What the predictions favor in a minibinder for a pancrustacean palmitoyl-protein hydrolase

Target sequence: MRLAFDLLKSRIESIIAKEISNGIPAQRIVLGGFSQGGALALYAGLTGLYTLGGVIALSCWLPLHKEFNCSGKESVPVLQLHGDCDPVVPYRWGQLSSTTLKNSLRNHEFKTYEGLAHQSSKEELDDVKIFLSKVLKP

Starting binder, 71 residues: MSDDDFERLFRGNADRLPAVDLDEARRRHRDRDDVRVIMVGIDPRTGELRVFVGYRNRRGRWVFFWLRLPR

Predicted structure:
Amino acid sequence: MRLAFDLLKSRIESIIAKEISNGIPAQRIVLGGFSQGGALALYAGLTGLYTLGGVIALSCWLPLHKEFNCSGKESVPVLQLHGDCDPVVPYRWGQLSSTTLKNSLRNHEFKTYEGLAHQSSKEELDDVKIFLSKVLKP
Amino acid sequence: MSDDDFERLFRGNADRLPAVDLDEARRRHRDRDDVRVIMVGIDPRTGELRVFVGYRNRRGRWVFFWLRLPR
Repeated sequence: MRLAFDLLKSRIESIIAKEISNGIPAQRIVLGGFSQGGALALYAGLTGLYTLGGVIALSCWLPLHKEFNCSGKESVPVLQLHGDCDPVVPYRWGQLSSTTLKNSLRNHEFKTYEGLAHQSSKEELDDVKIFLSKVLKP
Repeated sequence: MSDDDFERLFRGNADRLPAVDLDEARRRHRDRDDVRVIMVGIDPRTGELRVFVGYRNRRGRWVFFWLRLPR
């Protein structure tokens, strides 16, 4: 897991570096993803080179949680969203990840969607829109 | 943010737009907006990285595209 995620993190950081070179401040970039993409977004966004404007983590887990170190990223807003009926990425994994993230981050939210499986919902999308409006103000 | 574009990302429904490379994506951002949403995914069949990028135009509307990645 670590080696593959390190390679993917490097690719994501190249994309972010290109946006920054084109004039987009790092703190105006939000990284996110669903399932494995969500785990990658947490990893790259919280352990990478740049201090981003936020991270959106949908139906996922924090990879390498025992080695997790987000030094310098404590103020990055993070939104986790998870259904409590998810059989693919068990809700318990989201809860454990949330505990680790809460201990390290000043701006962490974990939202639970009762009855939701490994899928998205209108409620989730609305909450993501609210988050984006808050962290990427005009 | 377009509900359709955002929902396509989360539900995995194929978009019908071809992916663009980084230079083409840069040209599409000539409006000088200063925000980006970068949504990443891993194709469960191939393990390939997929990247969906959005920017907010001056009228507050999100515009999204798939990013063609270098191999």

The site on this palmitoyl-protein hydrolase centered on the strand from target Ile29 to Phe34, which paired with the binder's first strand through backbone hydrogen bonds. Target helices flanked it, with Leu8, Ile12, Ile15 and Leu40 on one side and Leu125, Val128 and Leu132 on the other. Charged target residues, including Lys18, Glu19, Arg28 and Lys129, lined the rim.

All structures and binding outcomes here were computed by a model, and none was measured. Every change was made to the binder, and each trial was compared with the parent, the best design up to that point.

1. Changing phenylalanine 10 to asparagine, valine 35 to isoleucine and leucine 49 to tyrosine was predicted to diminish binding greatly. In the parent, binder Phe10 lay against target Leu58, Ser120 and Leu125, and binder Leu49 against target Leu8 and Arg11. The variant could not be placed reliably. Losing the ring or crowding position 49 could have been responsible, and the starting design stayed the parent.

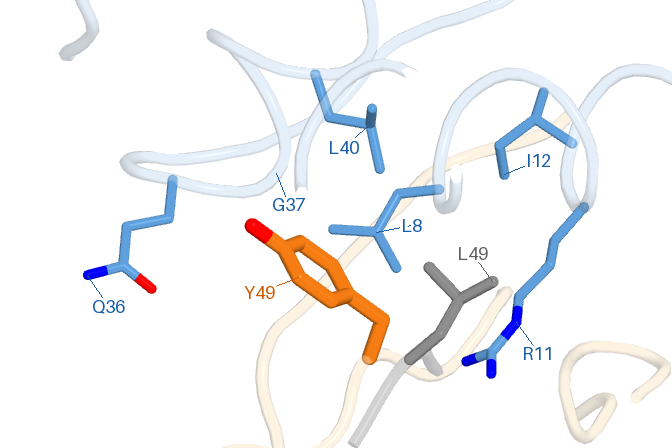
Leucine 49 to tyrosine near target Leu8, Arg11 and Leu40, with the old side chain gray, the new one orange and target residues blue. Throughout, dashed lines are the polar contacts of just the one model drawn; the description keeps to bonds found in a majority of the models.

2. With phenylalanine 10 to methionine, arginine 36 to glutamate and leucine 49 to tyrosine, predicted binding was far weaker. Again no dependable complex emerged. Binder Arg36 had formed a salt bridge with target Glu19, which glutamate would be expected to repel, but the changes at 10 and 49, the positions shared with trial 1, were also suspects.

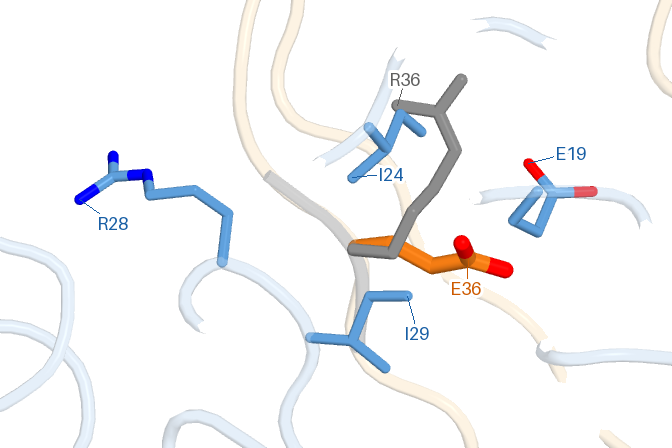
Arginine 36 to glutamate beside target Glu19, Ile24 and Arg28.

3. Methionine 1 to tyrosine, valine 40 to isoleucine and valine 53 to asparagine left predicted binding about the same. Binder Ile40 kept valine's contacts with target Ile12, Gly37 and Leu40 and also reached Leu31 and Ala41, suggesting room for another methyl group. Binder Asn53 hydrogen-bonded to target Glu19, while binder Tyr1 found no lasting partner. The added contacts brought no net gain, and the changes were dropped.

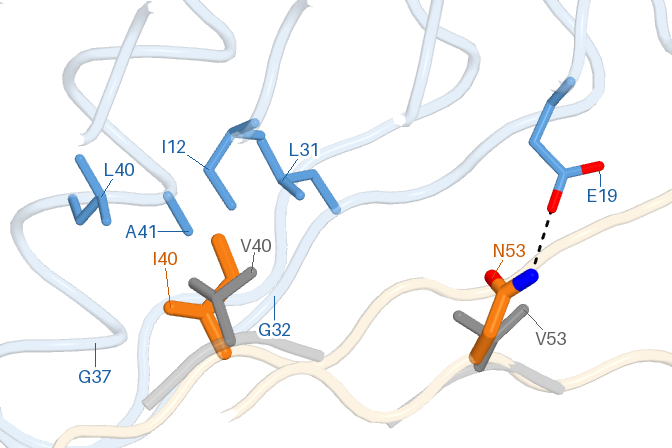
Valine 40 to isoleucine and valine 53 to asparagine, with target Ile12, Glu19, Leu31 and Leu40.

4. After aspartate 34 to glutamate, valine 37 to methionine and arginine 56 to glutamate, predicted binding was essentially unchanged. Binder residue 34 traded its salt bridge with target Arg28 for contact with Ile24, and binder Met37 met target Leu132 as valine had. Binder Glu56 lost arginine's hydrogen bond to the backbone of target Leu136, but also its unfavorable closeness to Arg28, so those effects may have canceled.

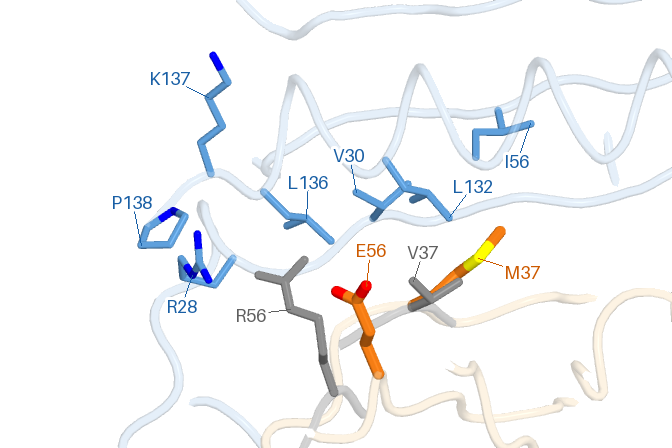
Valine 37 to methionine and arginine 56 to glutamate, with target Arg28, Leu132 and Leu136.

5. The variant carrying valine 35 to tryptophan, isoleucine 42 to leucine and valine 51 to isoleucine was inferior by the score. Binder Leu42 added a contact with target Leu8, but binder Ile51 lost valine's fit against target Ile15. Binder Trp35 still touched target Arg28 and Leu136, while binder Arg56 and Trp62 each lost an interaction with that leucine. The large ring may have displaced its neighbors, though it was not tested alone.

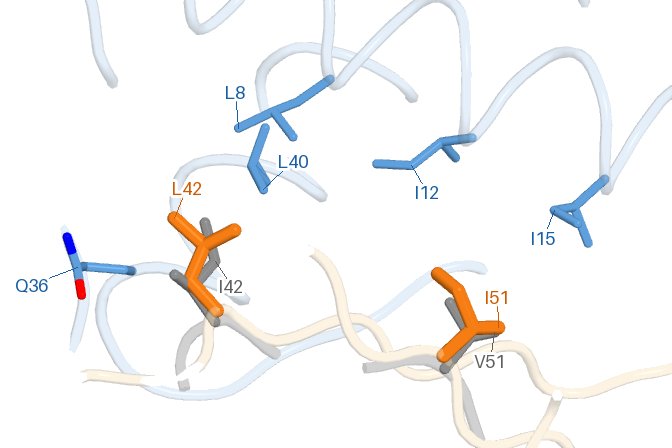
Isoleucine 42 to leucine and valine 51 to isoleucine near target Leu8, Ile15 and Gln36.

6. Predicted binding was reduced by isoleucine 38 to leucine, valine 40 to glutamine and arginine 56 to leucine. Binder Leu38 preserved the strand pairing and the contacts with target Ile29 and Leu31, while binder Leu56 fell away from the target. Binder Gln40 hydrogen-bonded to the backbone of target Gly37, but its amide sat among Ile12, Leu31 and Leu40. Burying a polar group there was a plausible cost, as was binder Val51 losing target Ile15.

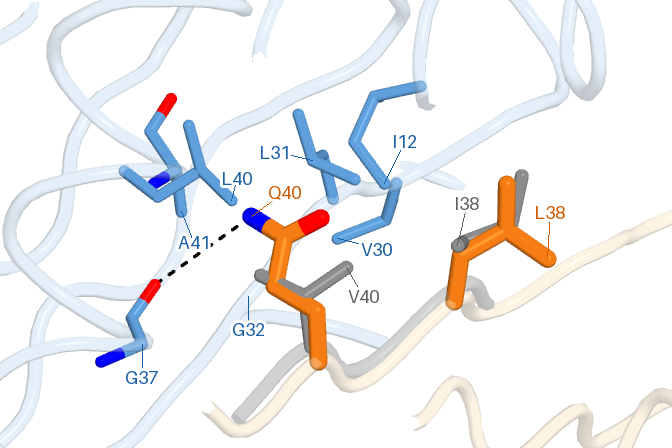
Valine 40 to glutamine and isoleucine 38 to leucine among target Ile12, Leu31, Gly37 and Leu40.

7. Phenylalanine 6 to methionine, glutamate 7 to alanine and proline 70 to histidine made no real difference to predicted binding. Binder Met6 covered target Leu125 and Val128 as the ring had, and the lost glutamate had only grazed the target. Binder residue 70 hydrogen-bonded to target Arg11 through its own backbone, which histidine could also do.

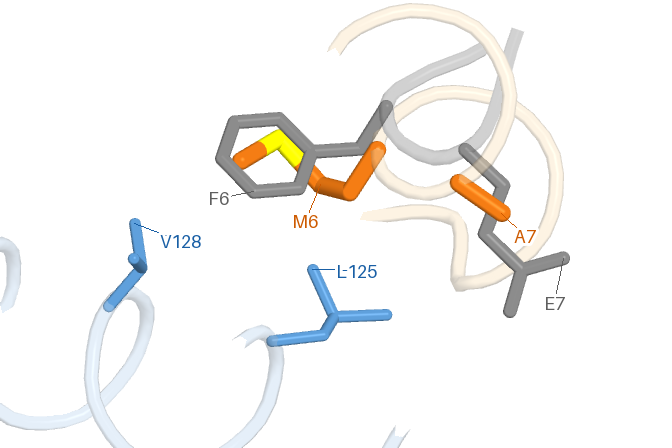
Phenylalanine 6 to methionine and glutamate 7 to alanine beside target Leu125 and Val128.

8. With aspartate 23 to glutamine, aspartate 34 to glutamate and proline 70 to alanine, predicted binding held level. The salt bridges from binder residue 23 to target Lys18 and from binder residue 34 to target Arg28 both disappeared, while the backbone bond at binder position 70 survived. Ion pairs on a rim compete with water, which may explain why these seemed dispensable.

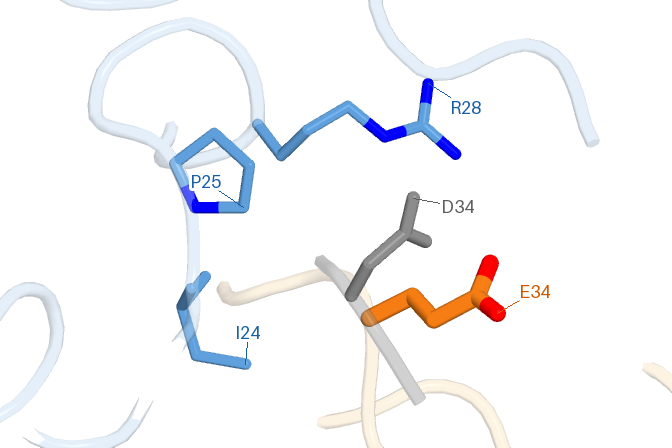
Aspartate 34 to glutamate near target Ile24, Pro25 and Arg28.

9. Arginine 36 to lysine, valine 40 to lysine and glycine 41 to methionine gave much weaker predicted binding. No trustworthy pose was found. Binder Lys40 was the likeliest cause, since it would put a charge where valine had met target Ile12 and Leu40. That reading agreed with trials 3 and 6, although the three changes were not separated.

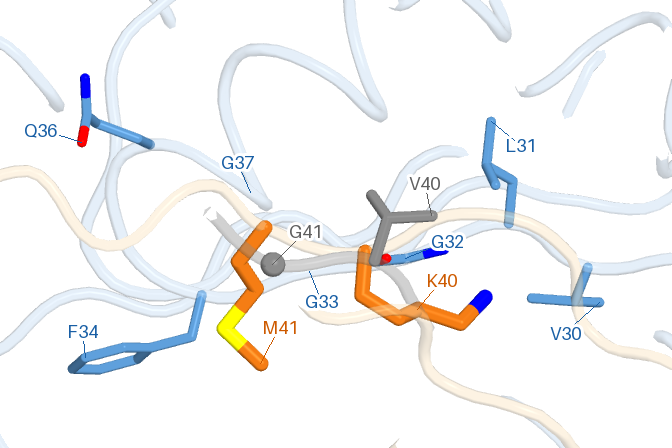
Valine 40 to lysine and glycine 41 to methionine, laid onto the parent's pose near target Leu31, Gly32 and Gly37.

10. Predicted binding was about unchanged by phenylalanine 6 to tyrosine, glutamate 7 to valine and leucine 49 to isoleucine. Binder Tyr6 shifted from target Leu125 and Val128 to Phe34, and binder Val7 made no stable contact. Binder Ile49 retained target Leu8 and Arg11, so an aliphatic side chain of leucine's size appeared to serve there.

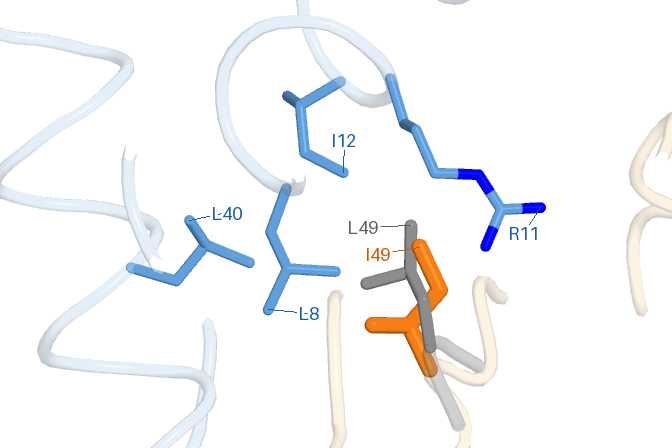
Leucine 49 to isoleucine with target Leu8, Arg11, Ile12 and Leu40.

11. Valine 35 to glutamate, arginine 36 to asparagine and leucine 69 to methionine were neutral by the score. Binder Glu35 gained a salt bridge with target Arg28, and binder Met69 settled against target Ile15. Binder Asn36 replaced the salt bridge to target Glu19 with a hydrogen bond and kept its backbone bonds to Arg28 and Val30. A positive charge at 36 therefore seemed optional.

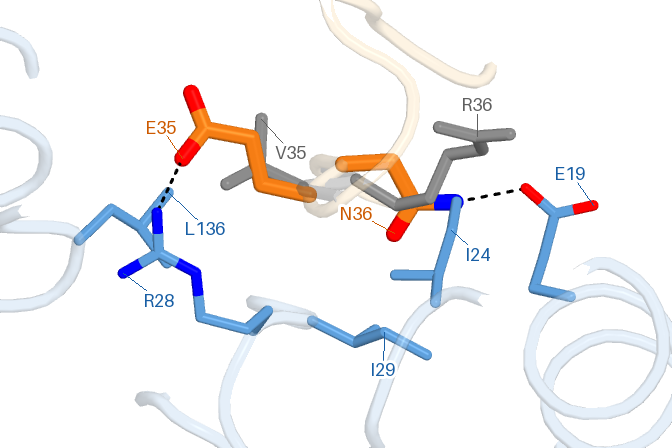
Arginine 36 to asparagine and valine 35 to glutamate beside target Glu19, Ile24 and Arg28.

12. Changing aspartate 3 to glutamine, phenylalanine 6 to leucine and methionine 39 to histidine left predicted binding much as it was. Binder Gln3 gave up the salt bridge with target Lys129, while binder Leu6 rested on target Leu125 and Lys129. Binder His39 lay over target Gly32 and Gly33, whose lack of side chains probably left room for it.

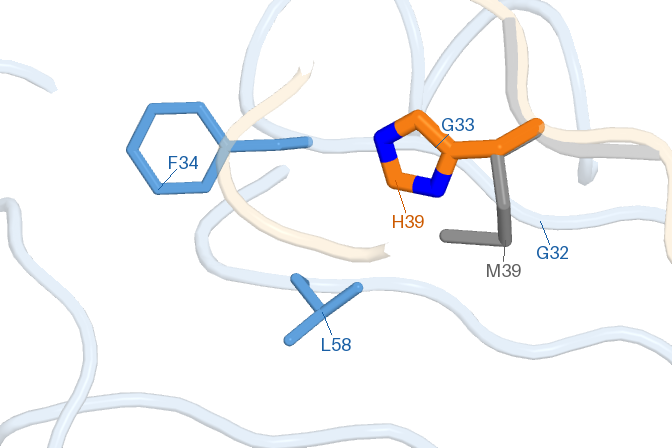
Methionine 39 to histidine near target Gly32, Gly33 and Phe34.

13. With valine 35 to isoleucine, isoleucine 42 to glutamine and leucine 69 to lysine, predicted binding barely moved. Binder Gln42 hydrogen-bonded to target Gln36 in place of a packing contact, and binder Lys69 came near the like-charged target Arg11. Binder Ile35 kept valine's contacts with target Arg28 and Leu136, making it an unlikely cause of the loss in trial 1.

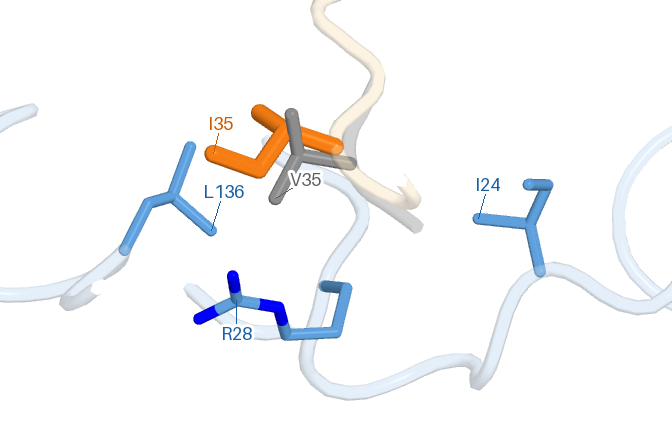
Valine 35 to isoleucine with target Ile24, Arg28 and Leu136.

14. Isoleucine 38 to phenylalanine, isoleucine 42 to valine and leucine 49 to serine were predicted to diminish binding severely. The model could not settle on a complex. A ring at binder position 38 may have been too bulky against target Ile29 and Leu31, and serine at 49 would have left target Leu8 poorly covered. Either could account for the result.

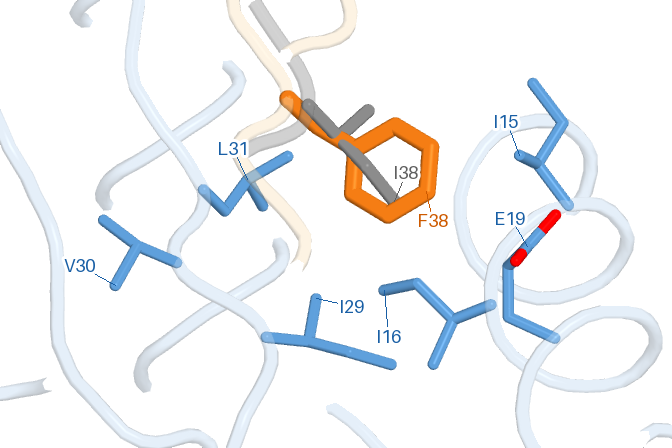
Isoleucine 38 to phenylalanine among target Ile15, Ile16, Ile29 and Leu31.

15. The combination of aspartate 23 to glutamate, arginine 36 to leucine and arginine 56 to glutamate left predicted binding roughly unchanged. Neither new glutamate held a target contact. Binder Leu36 lost the salt bridge but lay against target Glu19, Ile24 and Ile29 with the strand pairing intact, while binder Tyr55 picked up a hydrogen bond to target Glu19. These contacts may have compensated.

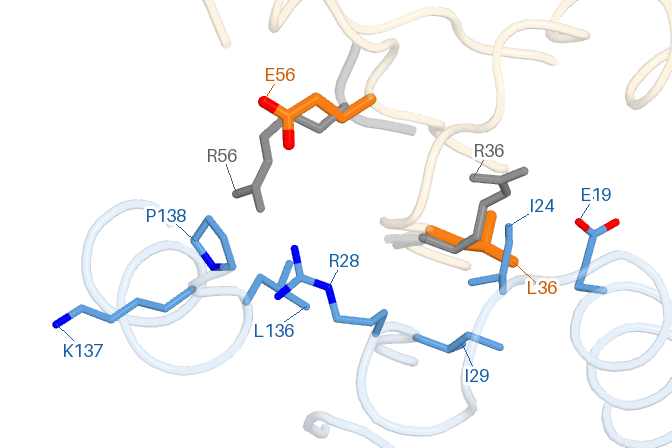
Arginine 36 to leucine and arginine 56 to glutamate, with target Glu19, Ile24, Arg28 and Leu136.

16. Leucine 22 to asparagine, aspartate 34 to asparagine and valine 35 to alanine improved predicted binding. Binder Asn22 let go of target Lys18, Asn34 exchanged the salt bridge with target Arg28 for contact with Ile24, and Ala35 kept only target Leu136. Binder Asp4 replaced Asp3 opposite target Lys129. These contacts did not explain the gain, though a smaller residue 35 may have eased the loop's approach. This variant became the parent.

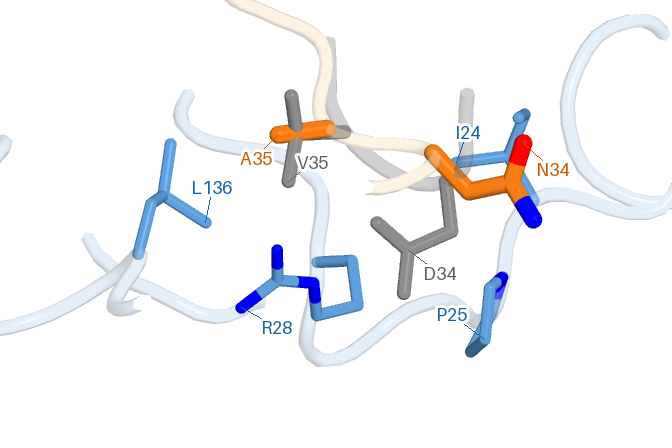
Aspartate 34 to asparagine and valine 35 to alanine near target Ile24, Arg28 and Leu136.

17. The variant with asparagine 22 to leucine, methionine 39 to isoleucine and glycine 41 to methionine was superior by the score. Restored binder Leu22 lay against target Lys18 and Glu19. Binder Ile39 still covered target Gly32, and binder Met41 only brushed target Gly37. Elsewhere, binder Phe10 reached target Phe34 and binder Arg11 hydrogen-bonded to the backbone of target Ser120. Isoleucine and methionine both suit strands better than glycine, so a firmer strand may have contributed. All three changes were carried forward.

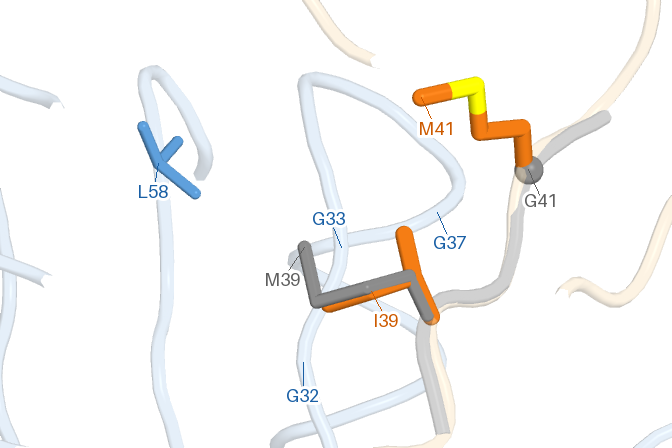
Methionine 39 to isoleucine and glycine 41 to methionine beside target Gly32, Gly33, Gly37 and Leu58.

18. Phenylalanine 10 to serine, arginine 36 to alanine and valine 37 to tryptophan weakened predicted binding, and the parent was retained. Binder Ser10 lost the ring's contacts with target Phe34, Leu58 and Leu125, and binder Ala36 lost target Glu19. Binder Trp37 extended beyond target Leu132 to Val30, Ile56 and Val128, without rescuing the variant. Since position 36 had tolerated other replacements, the missing ring was a likely contributor, although crowding by tryptophan remained possible.

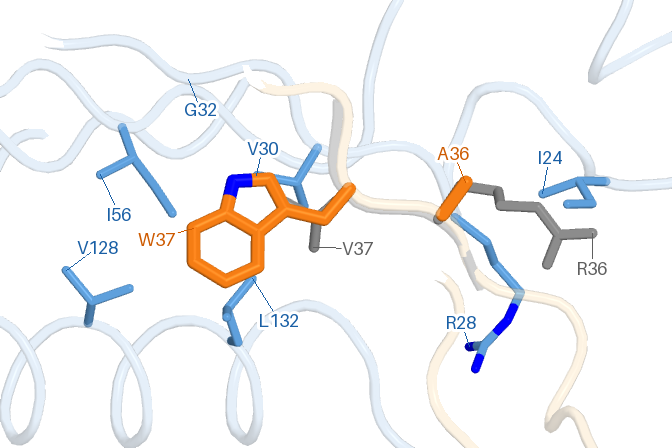
Arginine 36 to alanine and valine 37 to tryptophan, with target Ile24, Val30, Val128 and Leu132.

The best design came from trial 17. It differed from the start by Asn34, Ala35, Ile39 and Met41, and had a confidently modeled interface with far stronger predicted binding.

Final binder: MSDDDFERLFRGNADRLPAVDLDEARRRHRDRDNARVIIVMIDPRTGELRVFVGYRNRRGRWVFFWLRLPR

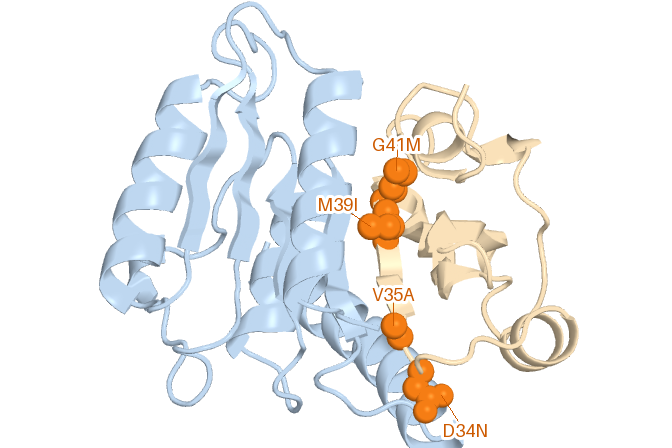
The final complex, with the target pale blue, the binder pale orange and the side chains that differ from the start as orange spheres.

For this target, the predictions favored a binder strand paired with the target backbone through positions 36, 38 and 40, supported by nonpolar packing on both sides. They favored isoleucine at 38 against target Ile29 and Leu31, valine or isoleucine at 40 against target Ile12 and Leu40, leucine or isoleucine at 49 against target Leu8, and phenylalanine at 10 against target Phe34, Leu58 and Leu125. Binder Asn34 with Ala35, and Ile39 with Met41, belonged to favorable sets, with no single change isolated. Binder position 6 accepted several large hydrophobic side chains, and rim salt bridges could be lost at little predicted cost.

The predictions argued against polar or charged residues at binder position 40, replacing Phe10, tyrosine or serine at 49, and large rings at 35 or 38, although each warning came from changes tested in combination.